Scientist: The target is an antibiotic biosynthesis monooxygenase from Sporosarcina, possibly just one domain.

Target sequence: MNIYITTGTIDFMEKVKDKYVDESILLMNGGGHTLLLHETNGKSVFQTPRKYEVVGAFGELTEPGFFALDNVAVTDEGKPIFEHQYKELGQKIQDIPGFTAFRLLRPVGSDTYIVLTEWTDKRLYDLWRNSPGYKLTNPSDFKDQGGMTLHIFTSAPYTATYKTPTEEV

Starting 68-residue minibinder: GEEYKFPVKNEQQLEKAFEILDKFRMEHFDEPDLDLYLEPGPDSIRVGADPDDPDQRKFINSMKRLFQ

Predicted structure:
Amino acid sequence: MNIYITTGTIDFMEKVKDKYVDESILLMNGGGHTLLLHETNGKSVFQTPRKYEVVGAFGELTEPGFFALDNVAVTDEGKPIFEHQYKELGQKIQDIPGFTAFRLLRPVGSDTYIVLTEWTDKRLYDLWRNSPGYKLTNPSDFKDQGGMTLHIFTSAPYTATYKTPTEEV
Amino acid sequence: GEEYKFPVKNEQQLEKAFEILDKFRMEHFDEPDLDLYLEPGPDSIRVGADPDDPDQRKFINSMKRLFQ
């Protein structure tokens, strides 16, 4: 299973999504741009795709929703440790109110993982993110067998948030 | 292709960058799966393109002018 991501203006991205009605494509807005996410076992339908392999999954990605994309650039040596710790995150947080889906995305031809979580709304995501149990992308959570902290991030992780645009009457 | 990273000063720069990308996409609508992209980050944008392709080189040069 692959996920292909492309970014653009809302008008252009809506046209691309509407062209491929038989494909599983989500459209979401955030940070001054629009993102399309295409989940498929096949090839991308995008002109300018960024390719990811799905290496962890929980639930189904649906619209409408609120989406948090945690961008994590990981050293080559740190990749197995990072994937091992996060591939089952969805199962670990499945009972948190508002959580609906999870994908751990391994980059293909690039260096930045995406930890994708989907929520019913921003409010419930914010409650989780600010909770004592939130430890996503915490460098101190990566330890060797001797308990020493491993430095696996090549740059500071960051979160981009998006939501399905809503039509207003 | 090659990857470039530019600091982003404001949202207007991002909007213009995506408008330039839309123009490129319209001029190349028959070409799927290009190794070309814009990836926004918190303070920067990553731009991927093939500088050996003349049209993608023009795209890169437009990004350099926009962000520098």
């Amino acid at each position: 299973m692959n996920i292909y991501i492309t970014t653009g203006t809302i008008d252009f991205m809506e046209k691309v999504k509407d062209k491929y009605v038989d494909e599983s494509i989500l459209l979401m807005n955030g940070g001054g741009h629009t993102l399309l996410l295409h989940e498929t076992n096949g090839k991308s339908v995008f002109q300018t795709p960024r390719k990811y392999e799905v290496v962890g999954a929980f639930g189904e990605l649906t619209e409408p929703g609120f989406f948090a994309l945690d961008n994590v650039a990981v050293t080559d040596e740190g990749k197995p440790i990072f994937e091992h710790q996060y591939k089952e995150l969805g199962q670990k947080i499945q009972d948190i109110p508002g959580f609906t889906a999870f994908r751990l995305l391994r980059p293909v031809g690039s260096d930045t993982y995406i930890v994708l979580t989907e929520w019913t709304d921003k409010r419930l995501y914010d409650l989780w993110r600010n909770s004592p149990g939130y430890k996503l992308t915490n460098p101190s959570d990566f330890k060797d067998q001797g308990g020493m902290t491993l430095h696996i991030f090549t740059s500071a992780p960051y979160t981009a948030t998006y939501k399905t645009p809503t039509e207003e009457v | 292709g090659e990857e470039y990273k530019f600091p982003v000063k404001n949202e207007q720069q991002l909007e213009k960058a995506f408008e330039i990308l839309d123009k490129f996409r319209m001029e190349h609508f028959d070409e799927p799966d290009l190794d070309l992209y814009l990836e926004p980050g918190p303070d920067s944008i990553r731009v991927g393109a093939d500088p050996d392709d003349p049209d993608q080189r023009k795209f890169i040069n437009s990004m350099k002018r926009l962000f520098q």

Where does it sit?

Colleague: Against the target's strand at T6 to G8, nearby F12 and H33, and the stretch from F46 to R50. All structures and effects of substitutions here are computed, not measured.

Scientist: Each step modifies the best design so far. What does Y37I, in the binder's second strand, do to binding?

Colleague: Predicted binding holds steady. Tyrosine rests against the target's R50 and isoleucine doesn't, but new contacts on the binder's first helix may compensate. Y37 stays.

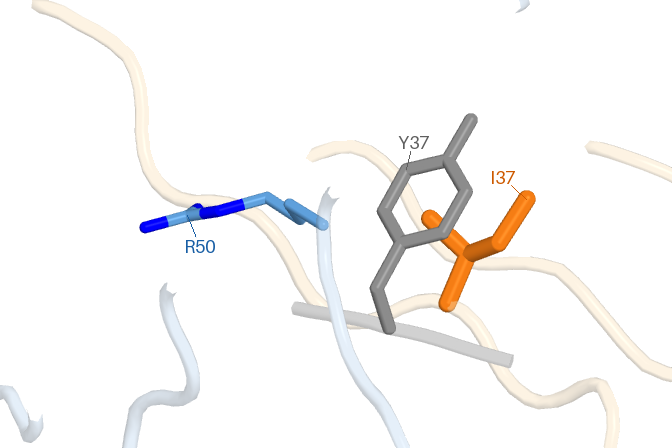
Y37I near the target's R50, with the old side chain gray, the new one orange and target residues blue. In every panel, a dashed line is a polar contact in that particular model; the text follows the consensus of the predictions, so the two can differ.

Scientist: Does the loop substitution L36A tend to improve or spoil binding?

Colleague: It tends to spoil it in the model. Leucine lies against the target's T48, which alanine hardly reaches, probably leaving a gap. We keep leucine.

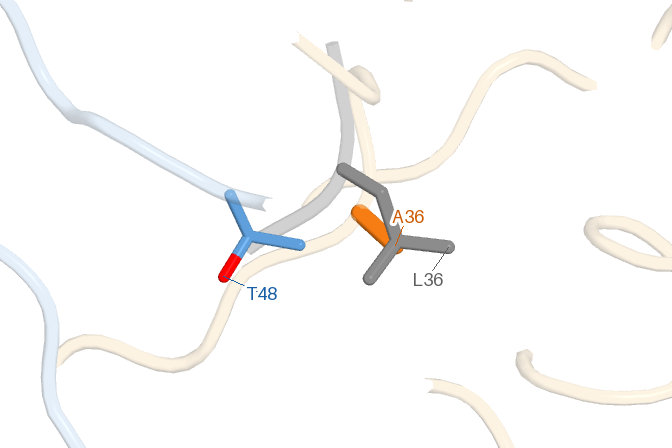
L36A beside the target's T48.

Scientist: Does E3Y, in the first strand, damage the interface?

Colleague: No, predicted binding benefits, so it carries forward. Neither residue touches the target consistently, leaving the gain unexplained.

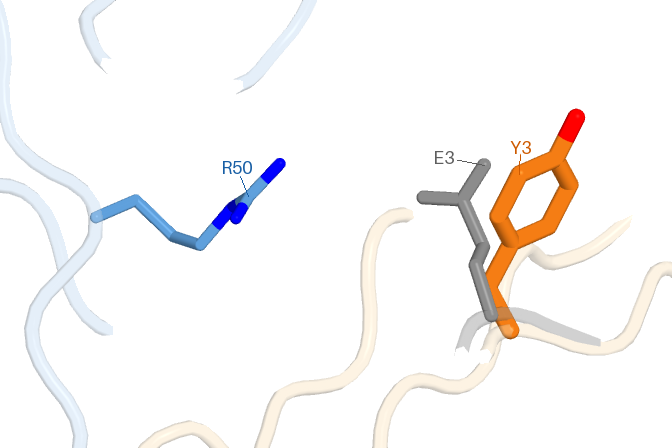
E3Y with the target's R50.

Scientist: What does E39H do in the second strand?

Colleague: It weakens predicted binding. Histidine still touches the target's R50 but loses glutamate's salt bridge, suggesting that negative charge matters here. E39 stays.

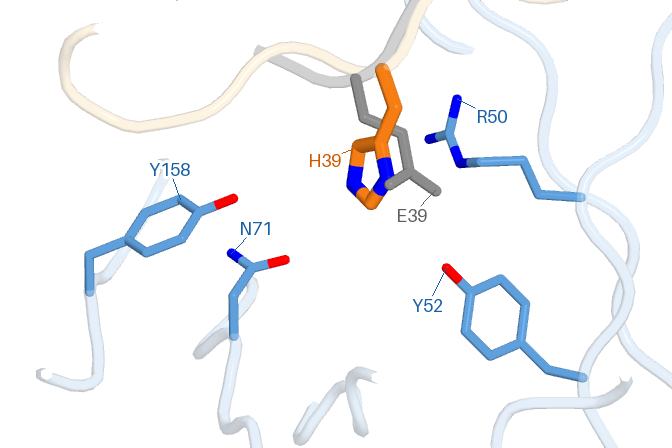
E39H with the target's R50, Y52, N71 and Y158.

Scientist: Do F18M in the first helix and P32K in a loop help or hurt?

Colleague: Together they improve predicted binding, and both are kept. Flexible methionine retains phenylalanine's contacts with the target's T7, G8 and H33, adding T9. Where proline only grazed the target, lysine hydrogen-bonds to its Y20 and lies against its V45. Either substitution could be responsible.

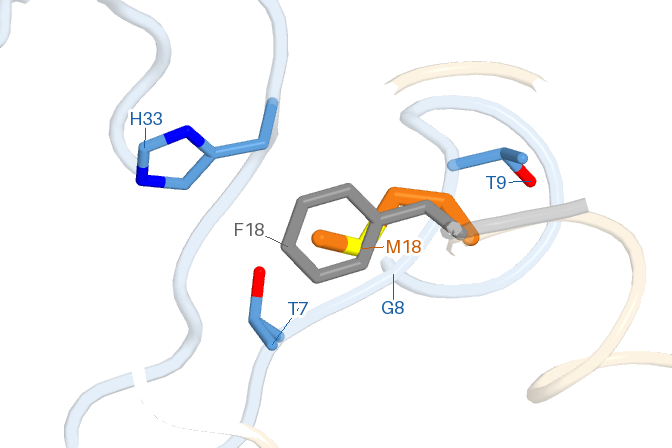
F18M among the target's T7, G8, T9 and H33.

Scientist: Does D33E, in that loop, harm the interface?

Colleague: No, predicted binding holds. Aspartate's backbone hydrogen bonds with the target's F46 and Q47 give way to glutamate's contact with its P49, perhaps an even trade. We retain D33.

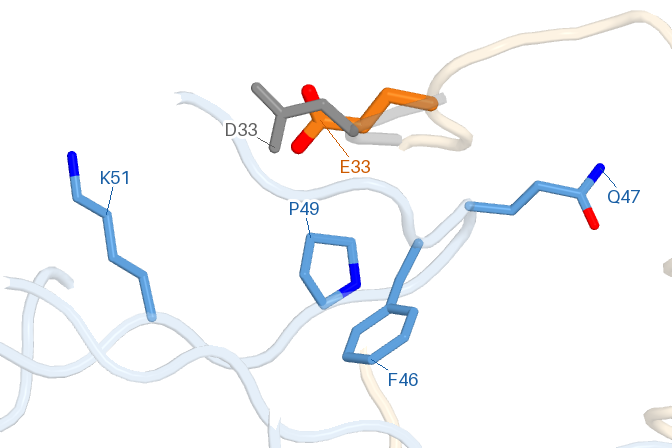
D33E with the target's F46, Q47, P49 and K51.

Scientist: What happens with D22P in the first helix and H28R just beyond it?

Colleague: Predicted binding falls sharply, with no reliable placement of the binder, so both are dropped. D22 was hydrogen-bonding to the target's T9, and H28's backbone to its Q47. Proline cannot replace aspartate's side-chain bonds and may distort the helix, though arginine could contribute too.

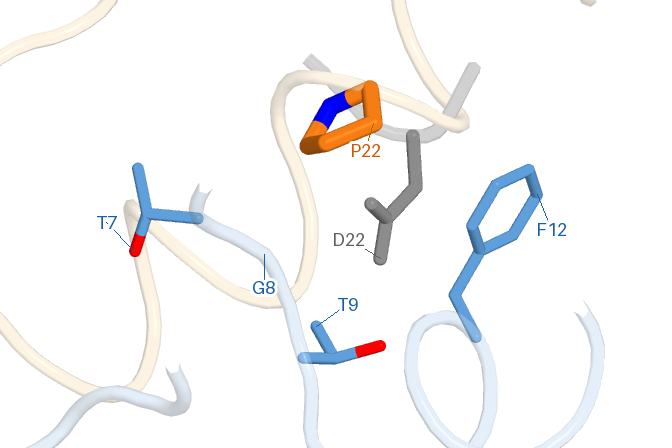
D22P laid onto the earlier pose, with the target's T7, G8, T9 and F12.

Scientist: Are the loop substitutions L36E and P42I better or worse for binding?

Colleague: Far worse in the model, and the binder's position is uncertain. Originally L36 meets the target's T48, and P42 its Y158. Burying a charge or losing proline's rigidity could each be costly. Neither substitution stays.

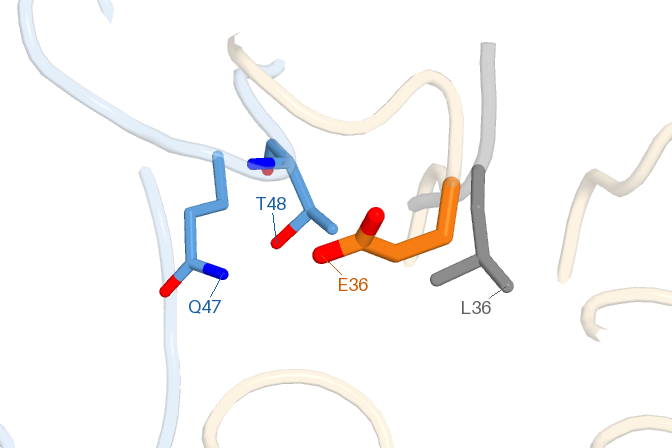
L36E laid onto the earlier pose, with the target's Q47 and T48.

Scientist: Does Y37W damage the interface?

Colleague: No, binding is expected to benefit, and we keep it. Both rings lie against the target's R50, but tryptophan's broader face may suit the flat, charged end of arginine better.

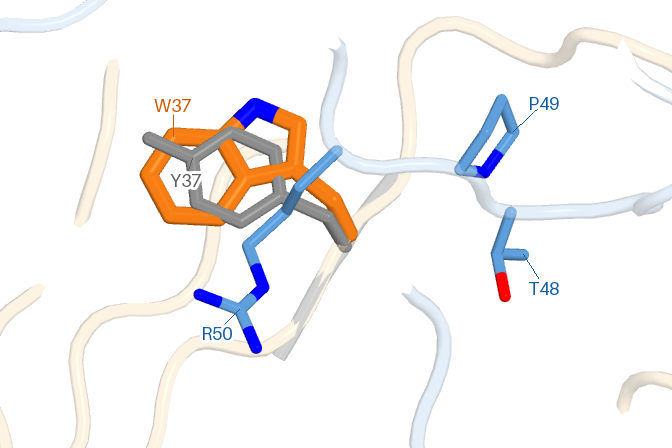
Y37W with the target's T48, P49 and R50.

Scientist: What does R46K do in the third strand?

Colleague: Nothing notable to predicted binding. Arginine forms a salt bridge with the target's D111 and a hydrogen bond with its T112. Lysine keeps neither, so they seem dispensable, though R46 stays.

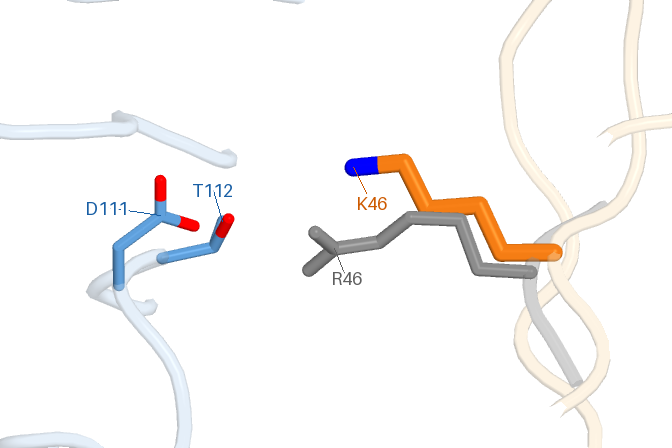
R46K near the target's D111 and T112.

Scientist: Does L21I, in the first helix, combined with R46M improve or spoil binding?

Colleague: The pair badly spoils predicted binding and is discarded. Isoleucine loses leucine's contact with the target's T7, and methionine loses arginine's bonds to its D111 and T112. Lysine lost those harmlessly, so the altered branching at 21 or the missing charge at 46 may matter more.

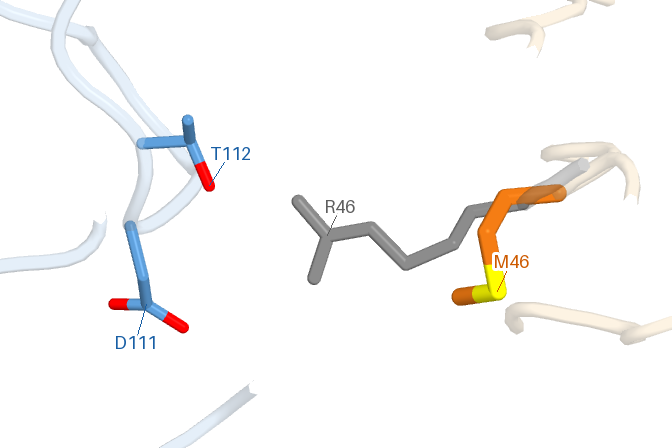
R46M near the target's D111 and T112.

Scientist: Do the loop substitutions L34W and L36I harm the interface?

Colleague: Yes, predicted binding suffers greatly, so both leucines stay. Position 34 keeps its backbone bond to the target's Q47, with tryptophan adding packing there, and position 36 still touches its T48. These contacts don't explain the loss.

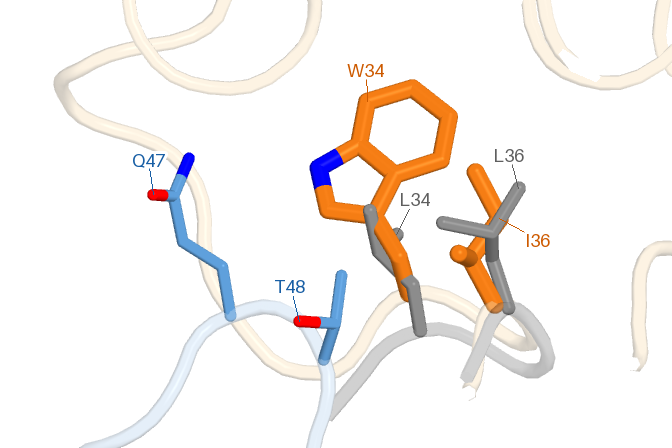
L34W and L36I with the target's Q47 and T48.

Scientist: What does L36V do?

Colleague: Predicted binding is about unchanged, and L36 stays. Valine preserves the contact with the target's T48 that alanine nearly lost, so a modest hydrophobic side chain seems sufficient.

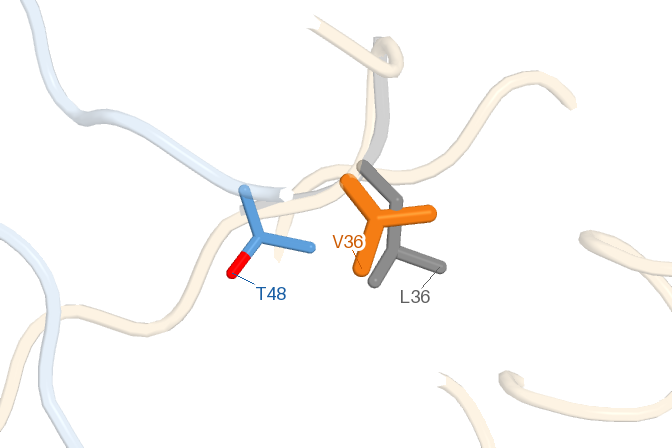
L36V beside the target's T48.

Scientist: Do G41Q and G48N, in the second and third strands, help or hurt?

Colleague: They improve predicted binding, and both carry forward. Glutamine reaches the target's Y158, which glycine only brushed, while position 48 has no lasting target contact either way. The binder's D33 also gains a salt bridge with the target's K51. Neither substitution can be credited alone.

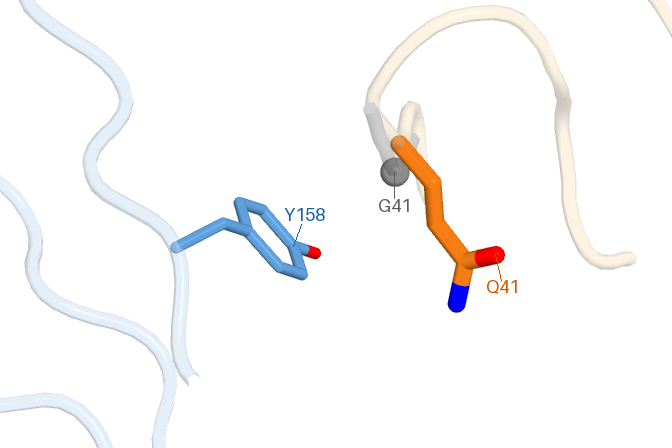
G41Q beside the target's Y158.

Scientist: Do K32I and Q41D damage the interface?

Colleague: Yes, predicted binding drops steeply, and both are rejected. The binder shifts, with position 32 leaving the target's Y20 and V45 for its Q47 and T48. Aspartate loses glutamine's contact with the target's Y158, and the binder's D33 loses its backbone bonds and salt bridge. Either substitution might drive this rearrangement.

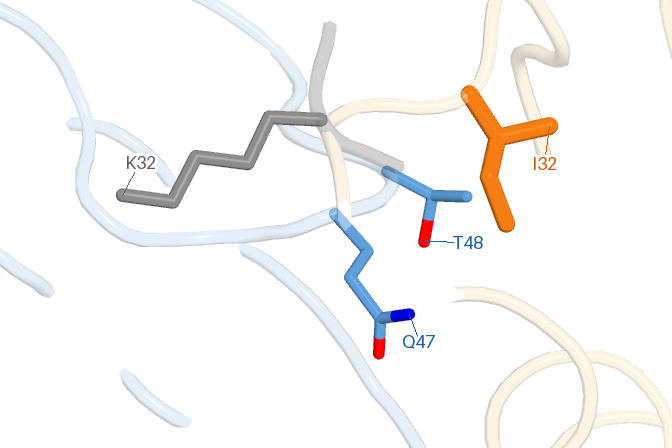
K32I with the target's Q47 and T48, the old binder laid onto the new pose.

Scientist: What does R46W do?

Colleague: It weakens predicted binding, so arginine stays. The salt bridge to the target's D111 disappears. Since lysine tolerated that loss, tryptophan's bulk or lack of charge is a likelier cause.

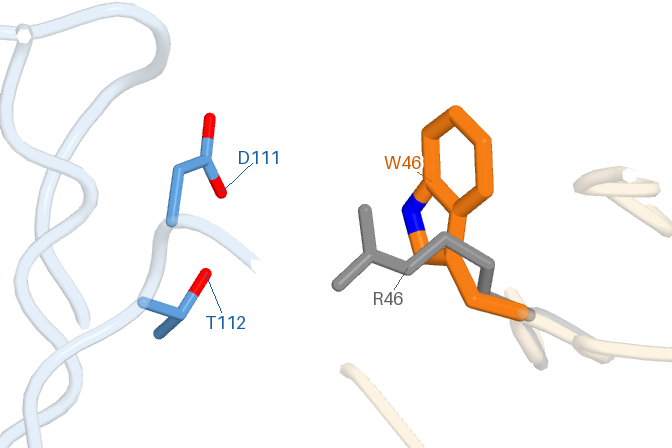
R46W near the target's D111 and T112.

Scientist: Which design is best overall?

Colleague: The one carrying E3Y, F18M, P32K, Y37W, G41Q and G48N. Its predicted binding is far better than at the start, and its interface is modelled with confidence.

Final sequence: GEYYKFPVKNEQQLEKAMEILDKFRMEHFDEKDLDLWLEPQPDSIRVNADPDDPDQRKFINSMKRLFQ

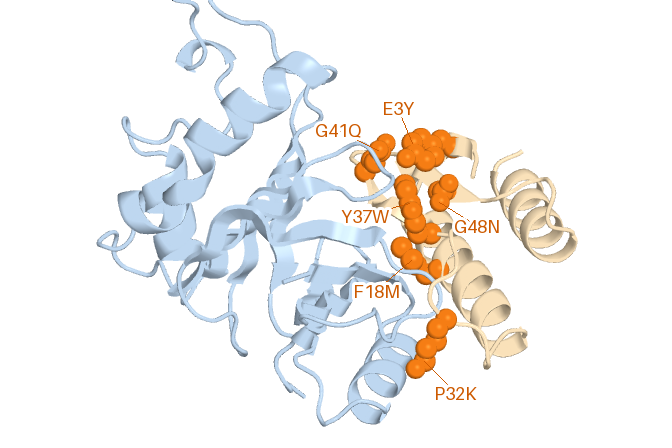
The final complex, with the target pale blue, the binder pale orange and side chains that differ from the start as orange spheres.

Scientist: What does this target want from a binder?

Colleague: The predictions favor a helix with hydrophobic M18 and L21 against the target's T7, and polar D22 and R25 hydrogen-bonding around its T6 to T9. The following binder loop bonds through its backbone to the target's F46 and Q47, with leucine or valine at 36 covering the target's T48. The target's R50 favors a broad aromatic at binder position 37 and an acid at 39.

Long polar side chains at binder positions 32 and 41 reach the target's Y20 and Y158, although support for them comes only from paired substitutions. Position 46 appears to prefer a positive charge.

The predictions argue against alanine at 36, histidine at 39 and tryptophan at 46. Helical proline at 22, charge at 36 and the other substitutions in the sharply weaker pairs also warrant caution, with their individual effects unresolved.